# Side-chain swaps in a minibinder against dephospho-CoA kinase

The target is a fungal dephospho-CoA kinase.

Target sequence: MKLVGLTGGIASGKSTVSRLLQEQQVPIIDADKIAREVVEPGRRANRQIREHFGDEVFLPDGHLDRPKLGDIIFTDPSKRKILNACVHPAVRLEMLKQVLYHWLSGAKVVVLDVPLLFESKLDRFVGTTVVVYW

Starting binder sequence: GPGLRVERKPIYEYDENGNLVPSGRIRDIIRDEDGNIVEDLPPEYPGMRLYAAAIELFNDPDFSEENRKDLEKVYEIIKKLYLEEKARLAAQ

The two are predicted to dock like this:
């Protein structure tokens, strides 16, 4: 099985490439989707964020108030580091599980779709990286 | 954790003039607690990549104890698949 990283900047056409791969039934692991899922209510990272940031950064239904959290971490690098410490390990574990699932299912190639591949240190999962740019 | 650590090294190749240049590929070297090389496989093999990634996650200081049981299960499966891939490659 080959493990391929797909990355690119804003407006790079990466989402178009990802959609075309899905139409060809290539397994794609979407890092943004995982990052949203691992912080959902009832998940360990959701509780960890609440412990560090308080109830103020949550909506009444238990989901993150992303605009409010975004404003906090935009101006405060130390709080951004804390948030990343809550989220990144959960994302990495979920990615290990999904790659393992595809490997056991007999996939010949799996694409890791990671917008900020190097900044998030998810490049460690892949042997080959495809950078989409215009 | 597994008592292992990962060291990432660039892979070098010869250009058309015989000069040694970076290939743009990275290899993972896995060392034990005493610094001995346990594994040194090319990065093209997905078992090696996943095995190195699982070791790095065990060693991540931000990784919570609540997730440790899940990581241990995933690690053991990845280690088994890695050892099978290694044995298959050695038989070629």
């Amino acid at each position: 099985m080959k493990l391929v990283g797909l990355t690119g900047g804003i407006a790079s056409g990466k989402s178009t490439v990802s959609r075309l791969l899905q139409e060809q039934q290539v397994p794609i692991i979407d890092a943004d989707k995982i990052a949203r899922e691992v912080v959902e209510p009832g998940r360990r990272a959701n509780r960890q964020i609440r412990e560090h940031f308080g109830d103020e950064v949550f909506l009444p239904d238990g989901h993150l108030d992303r605009p409010k959290l975004g404003d906090i971490i935009f101006t405060d690098p130390s709080k951004r580091k804390i948030l990343n410490a809550c989220v990144h390990p959960a994302v990495r574990l979920e990615m290990l599980k999904q790659v393992l699932y595809h490997w056991l299912s007999g996939a010949k190639v799996v694409v890791l779709d990671v917008p900020l591949l190097f900044e998030s240190k998810l490049d460690r999962f892949v042997g080959t990286t495809v950078v989409v740019y215009w | 954790g597994p008592g292992l650590r990962v060291e990432r090294k660039p892979i070098y190749e010869y250009d058309e003039n015989g000069n040694l240049v970076p290939s743009g590929r990275i290899r993972d070297i896995i060392r034990d607690e005493d610094g001995n090389i346990v594994e040194d496989l090319p990065p093209e093999y997905p078992g090696m990549r996943l095995y190195a990634a699982a070791i790095e996650l065990f060693n991540d200081p931000d990784f919570s104890e609540e997730n440790r049981k899940d990581l241990e299960k995933v690690y053991e499966i990845i280690k088994k698949l890695y050892l099978e891939e290694k044995a298959r490659l050695a038989a070629q």

All structures and binding outcomes here are computed predictions, with no measurements behind them.

## Round 1: R8K

Binder R8, in strand 1, lies against the like-charged target R124. With R8K installed, the design is predicted to be an equivalent binder. Lysine only grazes R124, and binder E56 loses its salt bridge to that residue. Keeping the positive charge may explain the similar result. The starting design remains the parent sequence, which only an improved variant replaces.

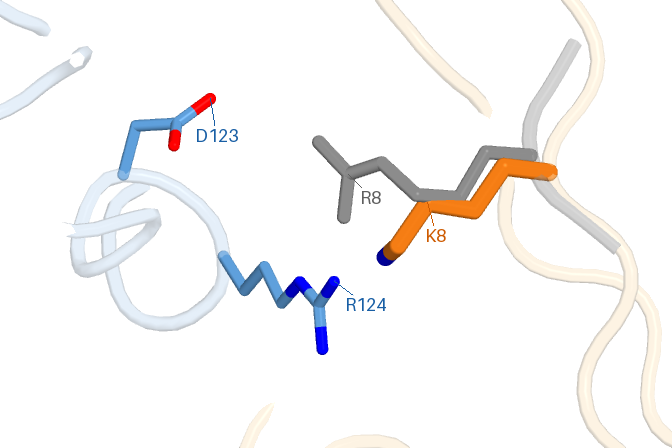
R8K beside target D123 and R124, with the old side chain gray, the new one orange and target residues blue. Dashes in these pictures mark polar contacts in a single prediction; the discussion ignores those that don't recur across predictions.

## Round 2: L81W

Binder L81, in helix 2, rests on target W103 and L104. Modeling suggests that L81W loosens binding relative to the parent sequence. No reliable pose emerges, but tryptophan may be too bulky here.

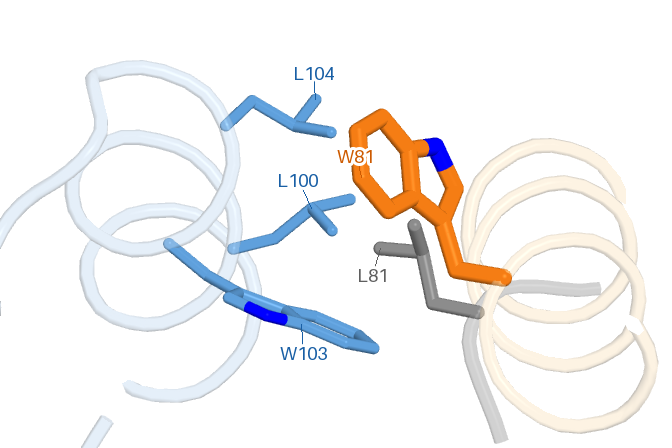
L81W with target L100, W103 and L104.

## Round 3: E66K/I78V

In binder helix 2, E66 contacts target R44 and forms a salt bridge with target R47, while I78 touches target L96 and L100. In the prediction, this mutant looks like a large step backward. Its placement is uncertain. Repulsion between lysine and the arginines is plausible, although this round cannot separate the swaps.

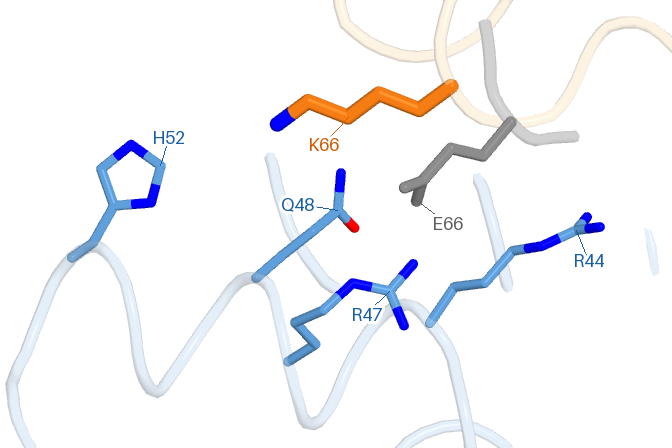
E66K laid onto the parent's pose, near target R44, R47 and Q48.

## Round 4: R49Q/I78V

Binder R49, in helix 1, skims target R124 through G127, and binder I78 meets target L96 and L100. If both swaps were made, predicted binding would probably be unchanged. Q49 also makes only light contact, and V78 retains target L100. This tolerance of valine points toward E66K as the main liability in round 3.

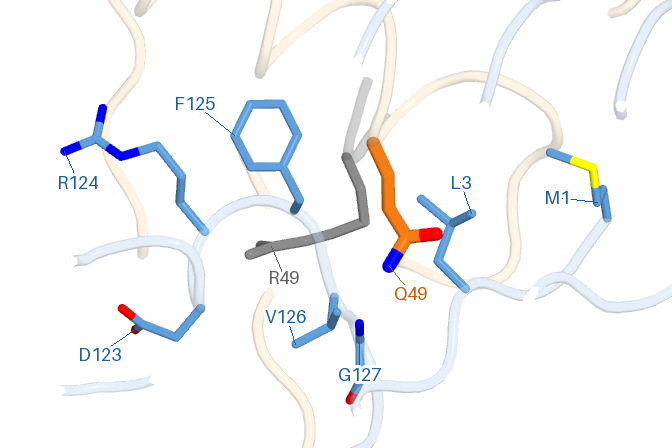
R49Q with target L3 and D123 through G127.

## Round 5: P43N

Binder P43 sits in a loop without lasting target contact. The binder bearing P43N is predicted to stick better than the parent sequence. Asparagine makes no lasting contact either, so the contacts do not explain the gain. P43N is carried forward.

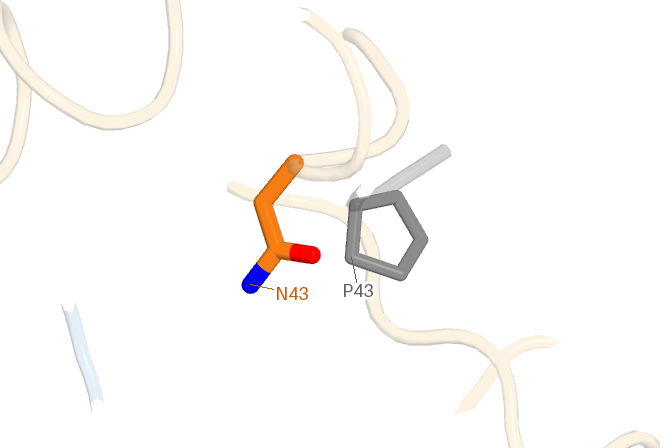
P43N, with no target residue near enough to draw.

## Round 6: I77R

Binder I77, in helix 2, leans on target L100. With I77R installed, the design is expected to bind about equally well. Arginine keeps that contact, probably through the nonpolar part of its side chain. The parent sequence retains I77.

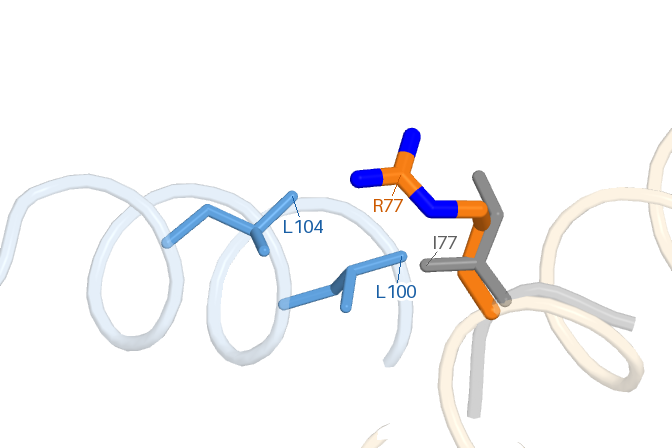
I77R with target L100 and L104.

## Round 7: D70K

Binder D70, in helix 2, forms salt bridges with target R44 and K97. Modeling suggests that D70K greatly loosens binding. The variant has no dependable pose, probably because reversing the charge turns attraction into repulsion.

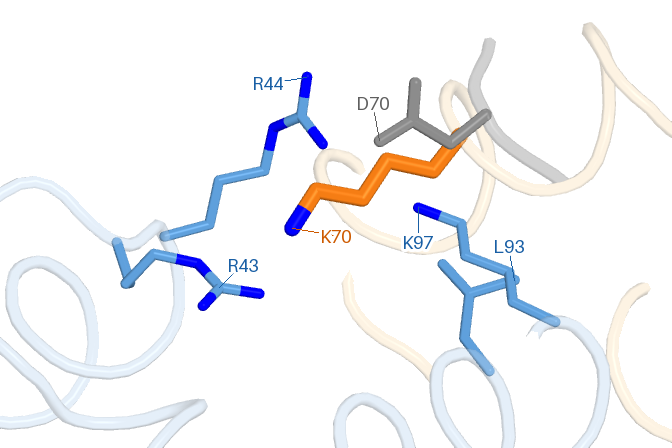
D70K laid onto the parent's pose, near target R43, R44, L93 and K97.

## Round 8: E66R

Binder E66 pairs with target R47 and meets target R44 through packing and a backbone hydrogen bond. The modeled E66R mutant looks like a step backward. The R44 contacts survive, but the salt bridge disappears, as does a hydrogen bond from binder R49 to target V126. As round 3 suggests, this basic patch seems to prefer an acidic partner.

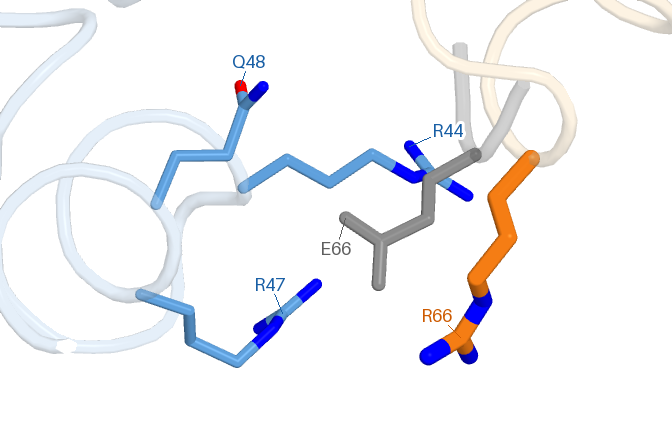
E66R with target R44, R47 and Q48.

## Round 9: L50K/E66A

Binder L50, in helix 1, nestles against target V99, W103 and F125, while binder E66 engages target R44 and R47. If these swaps were made, predicted binding would be severely compromised. No convincing pose results. A charge in the hydrophobic patch, the removal of a salt bridge, or both could be responsible.

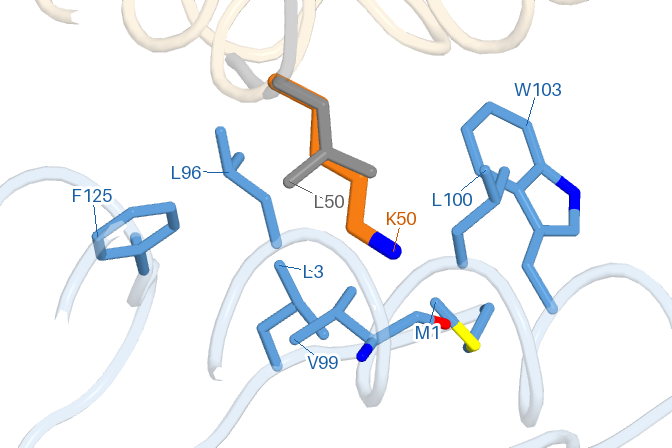
L50K laid onto the parent's pose, near target V99, W103 and F125.

## Round 10: R49F/N67R

Binder R49 now touches target F125 and V126, hydrogen-bonding to the latter's backbone. Binder N67, in helix 2, hydrogen-bonds to target R44 and touches target L93. The double mutant is predicted to stick far worse than the parent sequence. It cannot be placed reliably. Lost hydrogen bonds or repulsion from R44 may contribute, but neither swap is isolated.

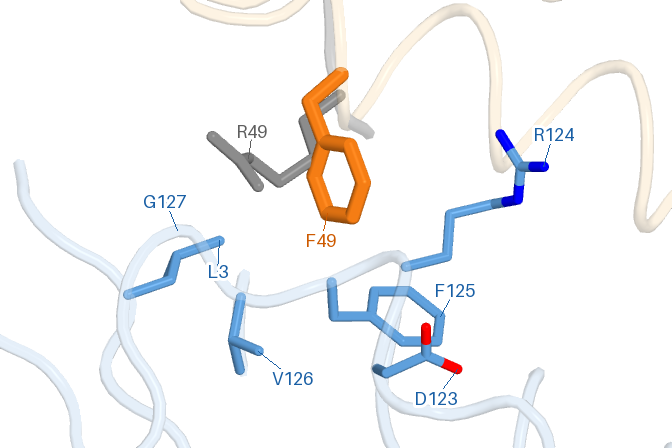
R49F laid onto the parent's pose, near target R124, F125 and V126.

## Round 11: D40L

Binder D40, in strand 4, has no persistent target contact. With D40L installed, the design is computed to be an equivalent binder. Leucine likewise finds no partner, which probably explains the indifference, and the swap is not kept.

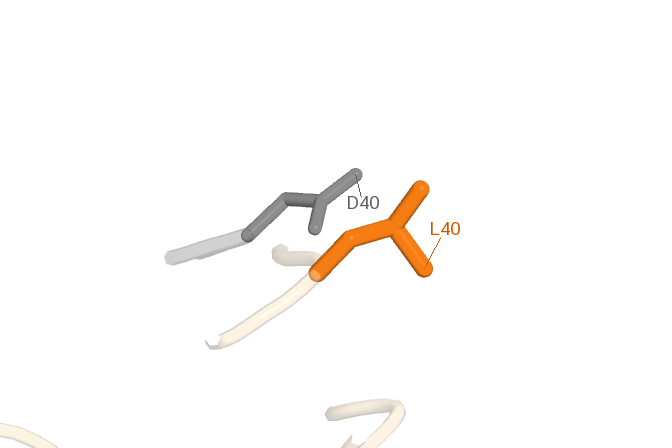
D40L, with no target residue within drawing range.

## Round 12: L50D

Binder L50 sits among target V99, W103 and F125. Modeling suggests that L50D sharply weakens binding. No trustworthy pose remains. Burying aspartate among nonpolar groups would strip away its water without compensation, a cost that lysine may also pay in round 9.

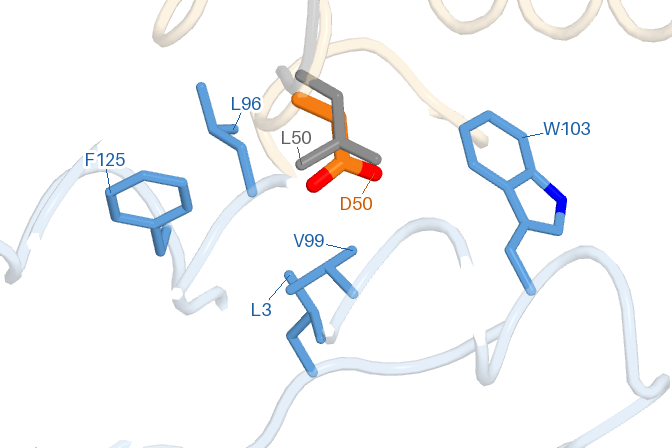
L50D with target L96, V99, W103 and F125.

## Round 13: A53E

Binder A53, in helix 1, touches target F125. In the prediction, A53E looks like a wash. Glutamate adds a salt bridge with target R92 and contact with target L96, while binder R49 loses its hydrogen bond to target V126. Gains and losses may cancel, and A53 stays.

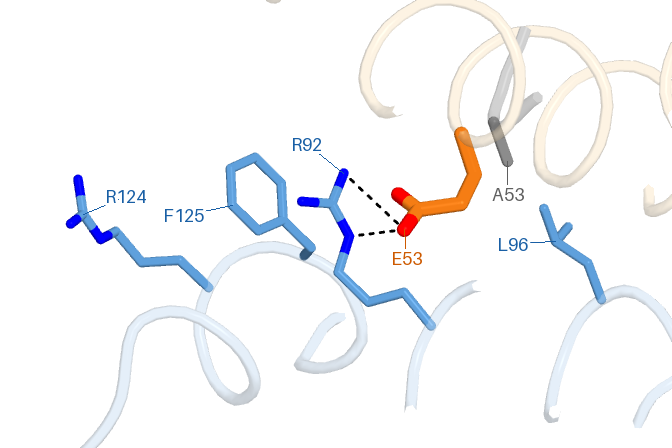
A53E with target R92, L96, R124 and F125.

## Round 14: R8M/D62V

Binder R8 adjoins target R124, and binder loop residue D62 touches target A85. If both swaps were made, modeled binding would probably suffer. M8 still meets R124, and V62 also reaches target P89. Target R44 gains a hydrogen bond from binder S64 but loses its hydrogen bond with binder E66 and its salt bridge with binder D70. That exchange may be unfavorable, though neither swap can be singled out.

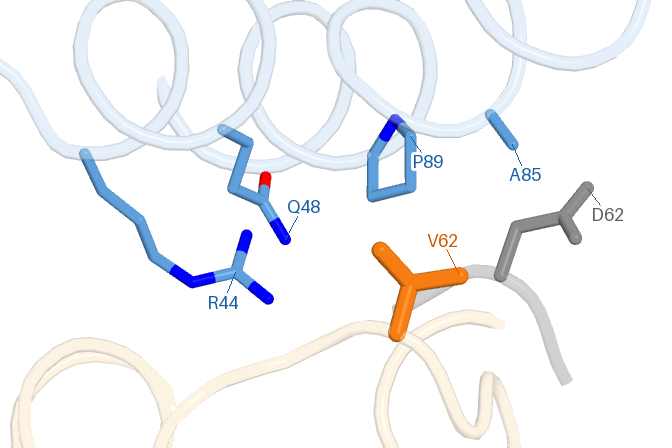
D62V with target R44, Q48, A85 and P89.

## Round 15: L71R

Binder L71, in helix 2, presses against target L93. The binder bearing L71R is expected to stick far worse than the parent sequence. Its pose is unresolved, plausibly because a long, charged side chain cannot fit into this leucine-to-leucine contact.

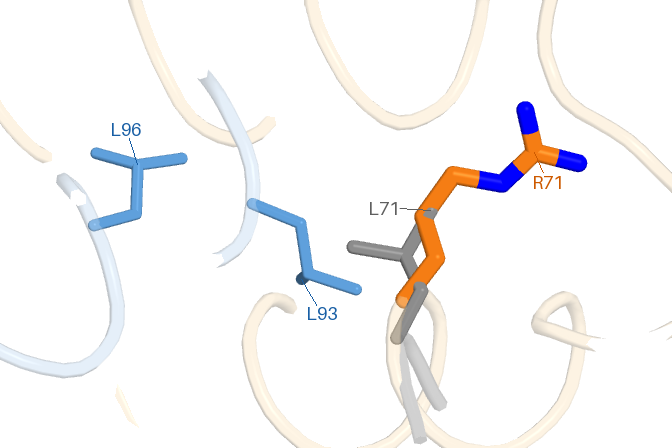
L71R with target L93 and L96.

## Round 16: R8E/I77R

Binder R8 faces target R124, and binder I77 rests on target L100. With R8E/I77R installed, the design is predicted to be a superior binder. E8 forms a salt bridge with R124, and R77 keeps the L100 contact, although binder I78 loses it. Because I77R alone is neutral in round 6, the gain probably comes from replacing repulsion with attraction at position 8. Both swaps join the parent sequence.

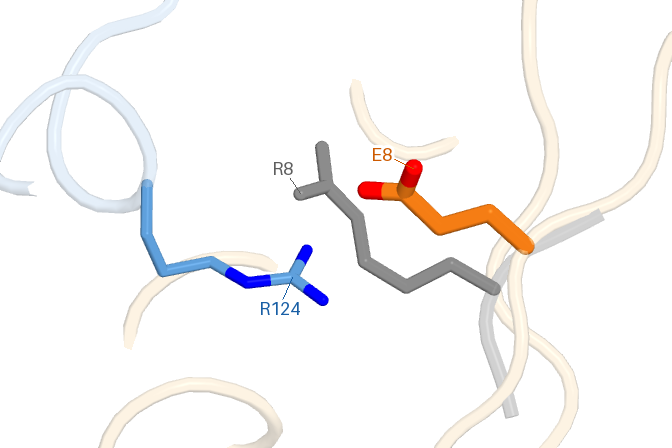
R8E with target R124.

## Round 17: E66P

Binder E66 still touches target R44 and pairs with target R47. Modeling suggests that E66P loosens binding drastically. No credible pose is found. Proline cannot form the salt bridge and may also distort the backbone of helix 2.

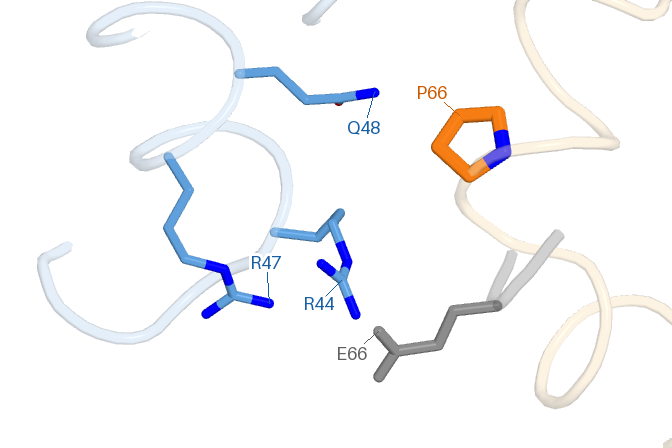
E66P laid onto the parent's pose, near target R44, R47 and Q48.

## Round 18: F63L

Binder loop residue F63 lies against target P89 and L93. The modeled F63L mutant looks like an improvement. Leucine merely brushes P89 and no longer reaches L93, so the contacts offer no clear reason for the gain. F63L is carried forward.

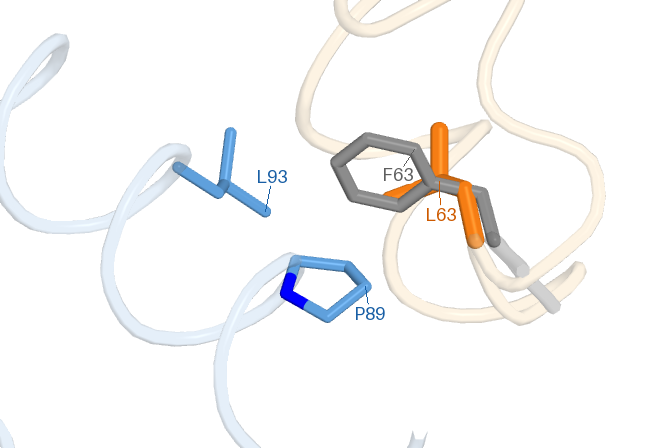
F63L with target P89 and L93.

## Round 19: R49Y

Binder R49 hydrogen-bonds to the backbone of target R124 and V126 and lies along target F125 through G127. If R49Y were made, predicted binding would probably be compromised. Tyrosine keeps the packing but loses the hydrogen bonds, and the pose shifts. The binder gains contact with target M1, while its E8 parts from target R124 and its I78 from target L96. Arginine may anchor this pose; glutamine is tolerated in round 4, but that parent lacks these hydrogen bonds.

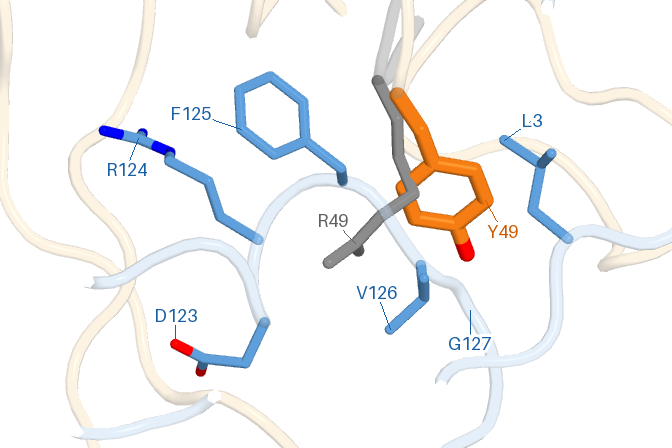
R49Y with target R124, F125, V126 and G127.

## The resulting design

The best design carries R8E/P43N/F63L/I77R. It has a confidently modeled interface and is predicted to bind far better than the starting design.

Final binder sequence: GPGLRVEEKPIYEYDENGNLVPSGRIRDIIRDEDGNIVEDLPNEYPGMRLYAAAIELFNDPDLSEENRKDLEKVYERIKKLYLEEKARLAAQ

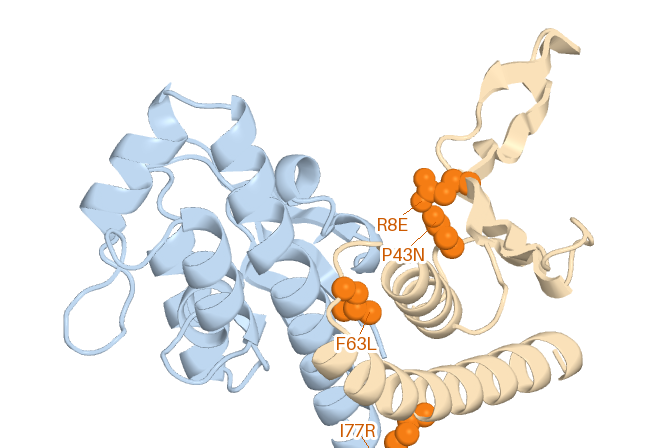
The final complex, with the target pale blue, the binder pale orange and side chains that differ from the start as orange spheres.

## What this target wants from a binder

The predictions favor a nonpolar center. Binder L50, L57, L71, V74, I78 and L81 cover a surface formed by target L93, L96, V99, W103, L104 and F125. Charged residues at binder positions 50 and 71 are best avoided, as is tryptophan at 81.

Around that center, they favor acidic side chains facing the target's basic ones. Binder E8, D28 and E56 pair with target R124, binder E66 with target R47, and binder D70 with target K97. Positive charge at 8, 66 or 70 fares worse than the acid, as does proline at 66. At binder position 49, arginine, which hydrogen-bonds to the target backbone, is preferred over tyrosine.

Elsewhere in the binder, the models tolerate leucine at 40, glutamate at 53 and arginine at 77. They favor asparagine at 43 and leucine at 63, two loop preferences that the contacts leave unexplained.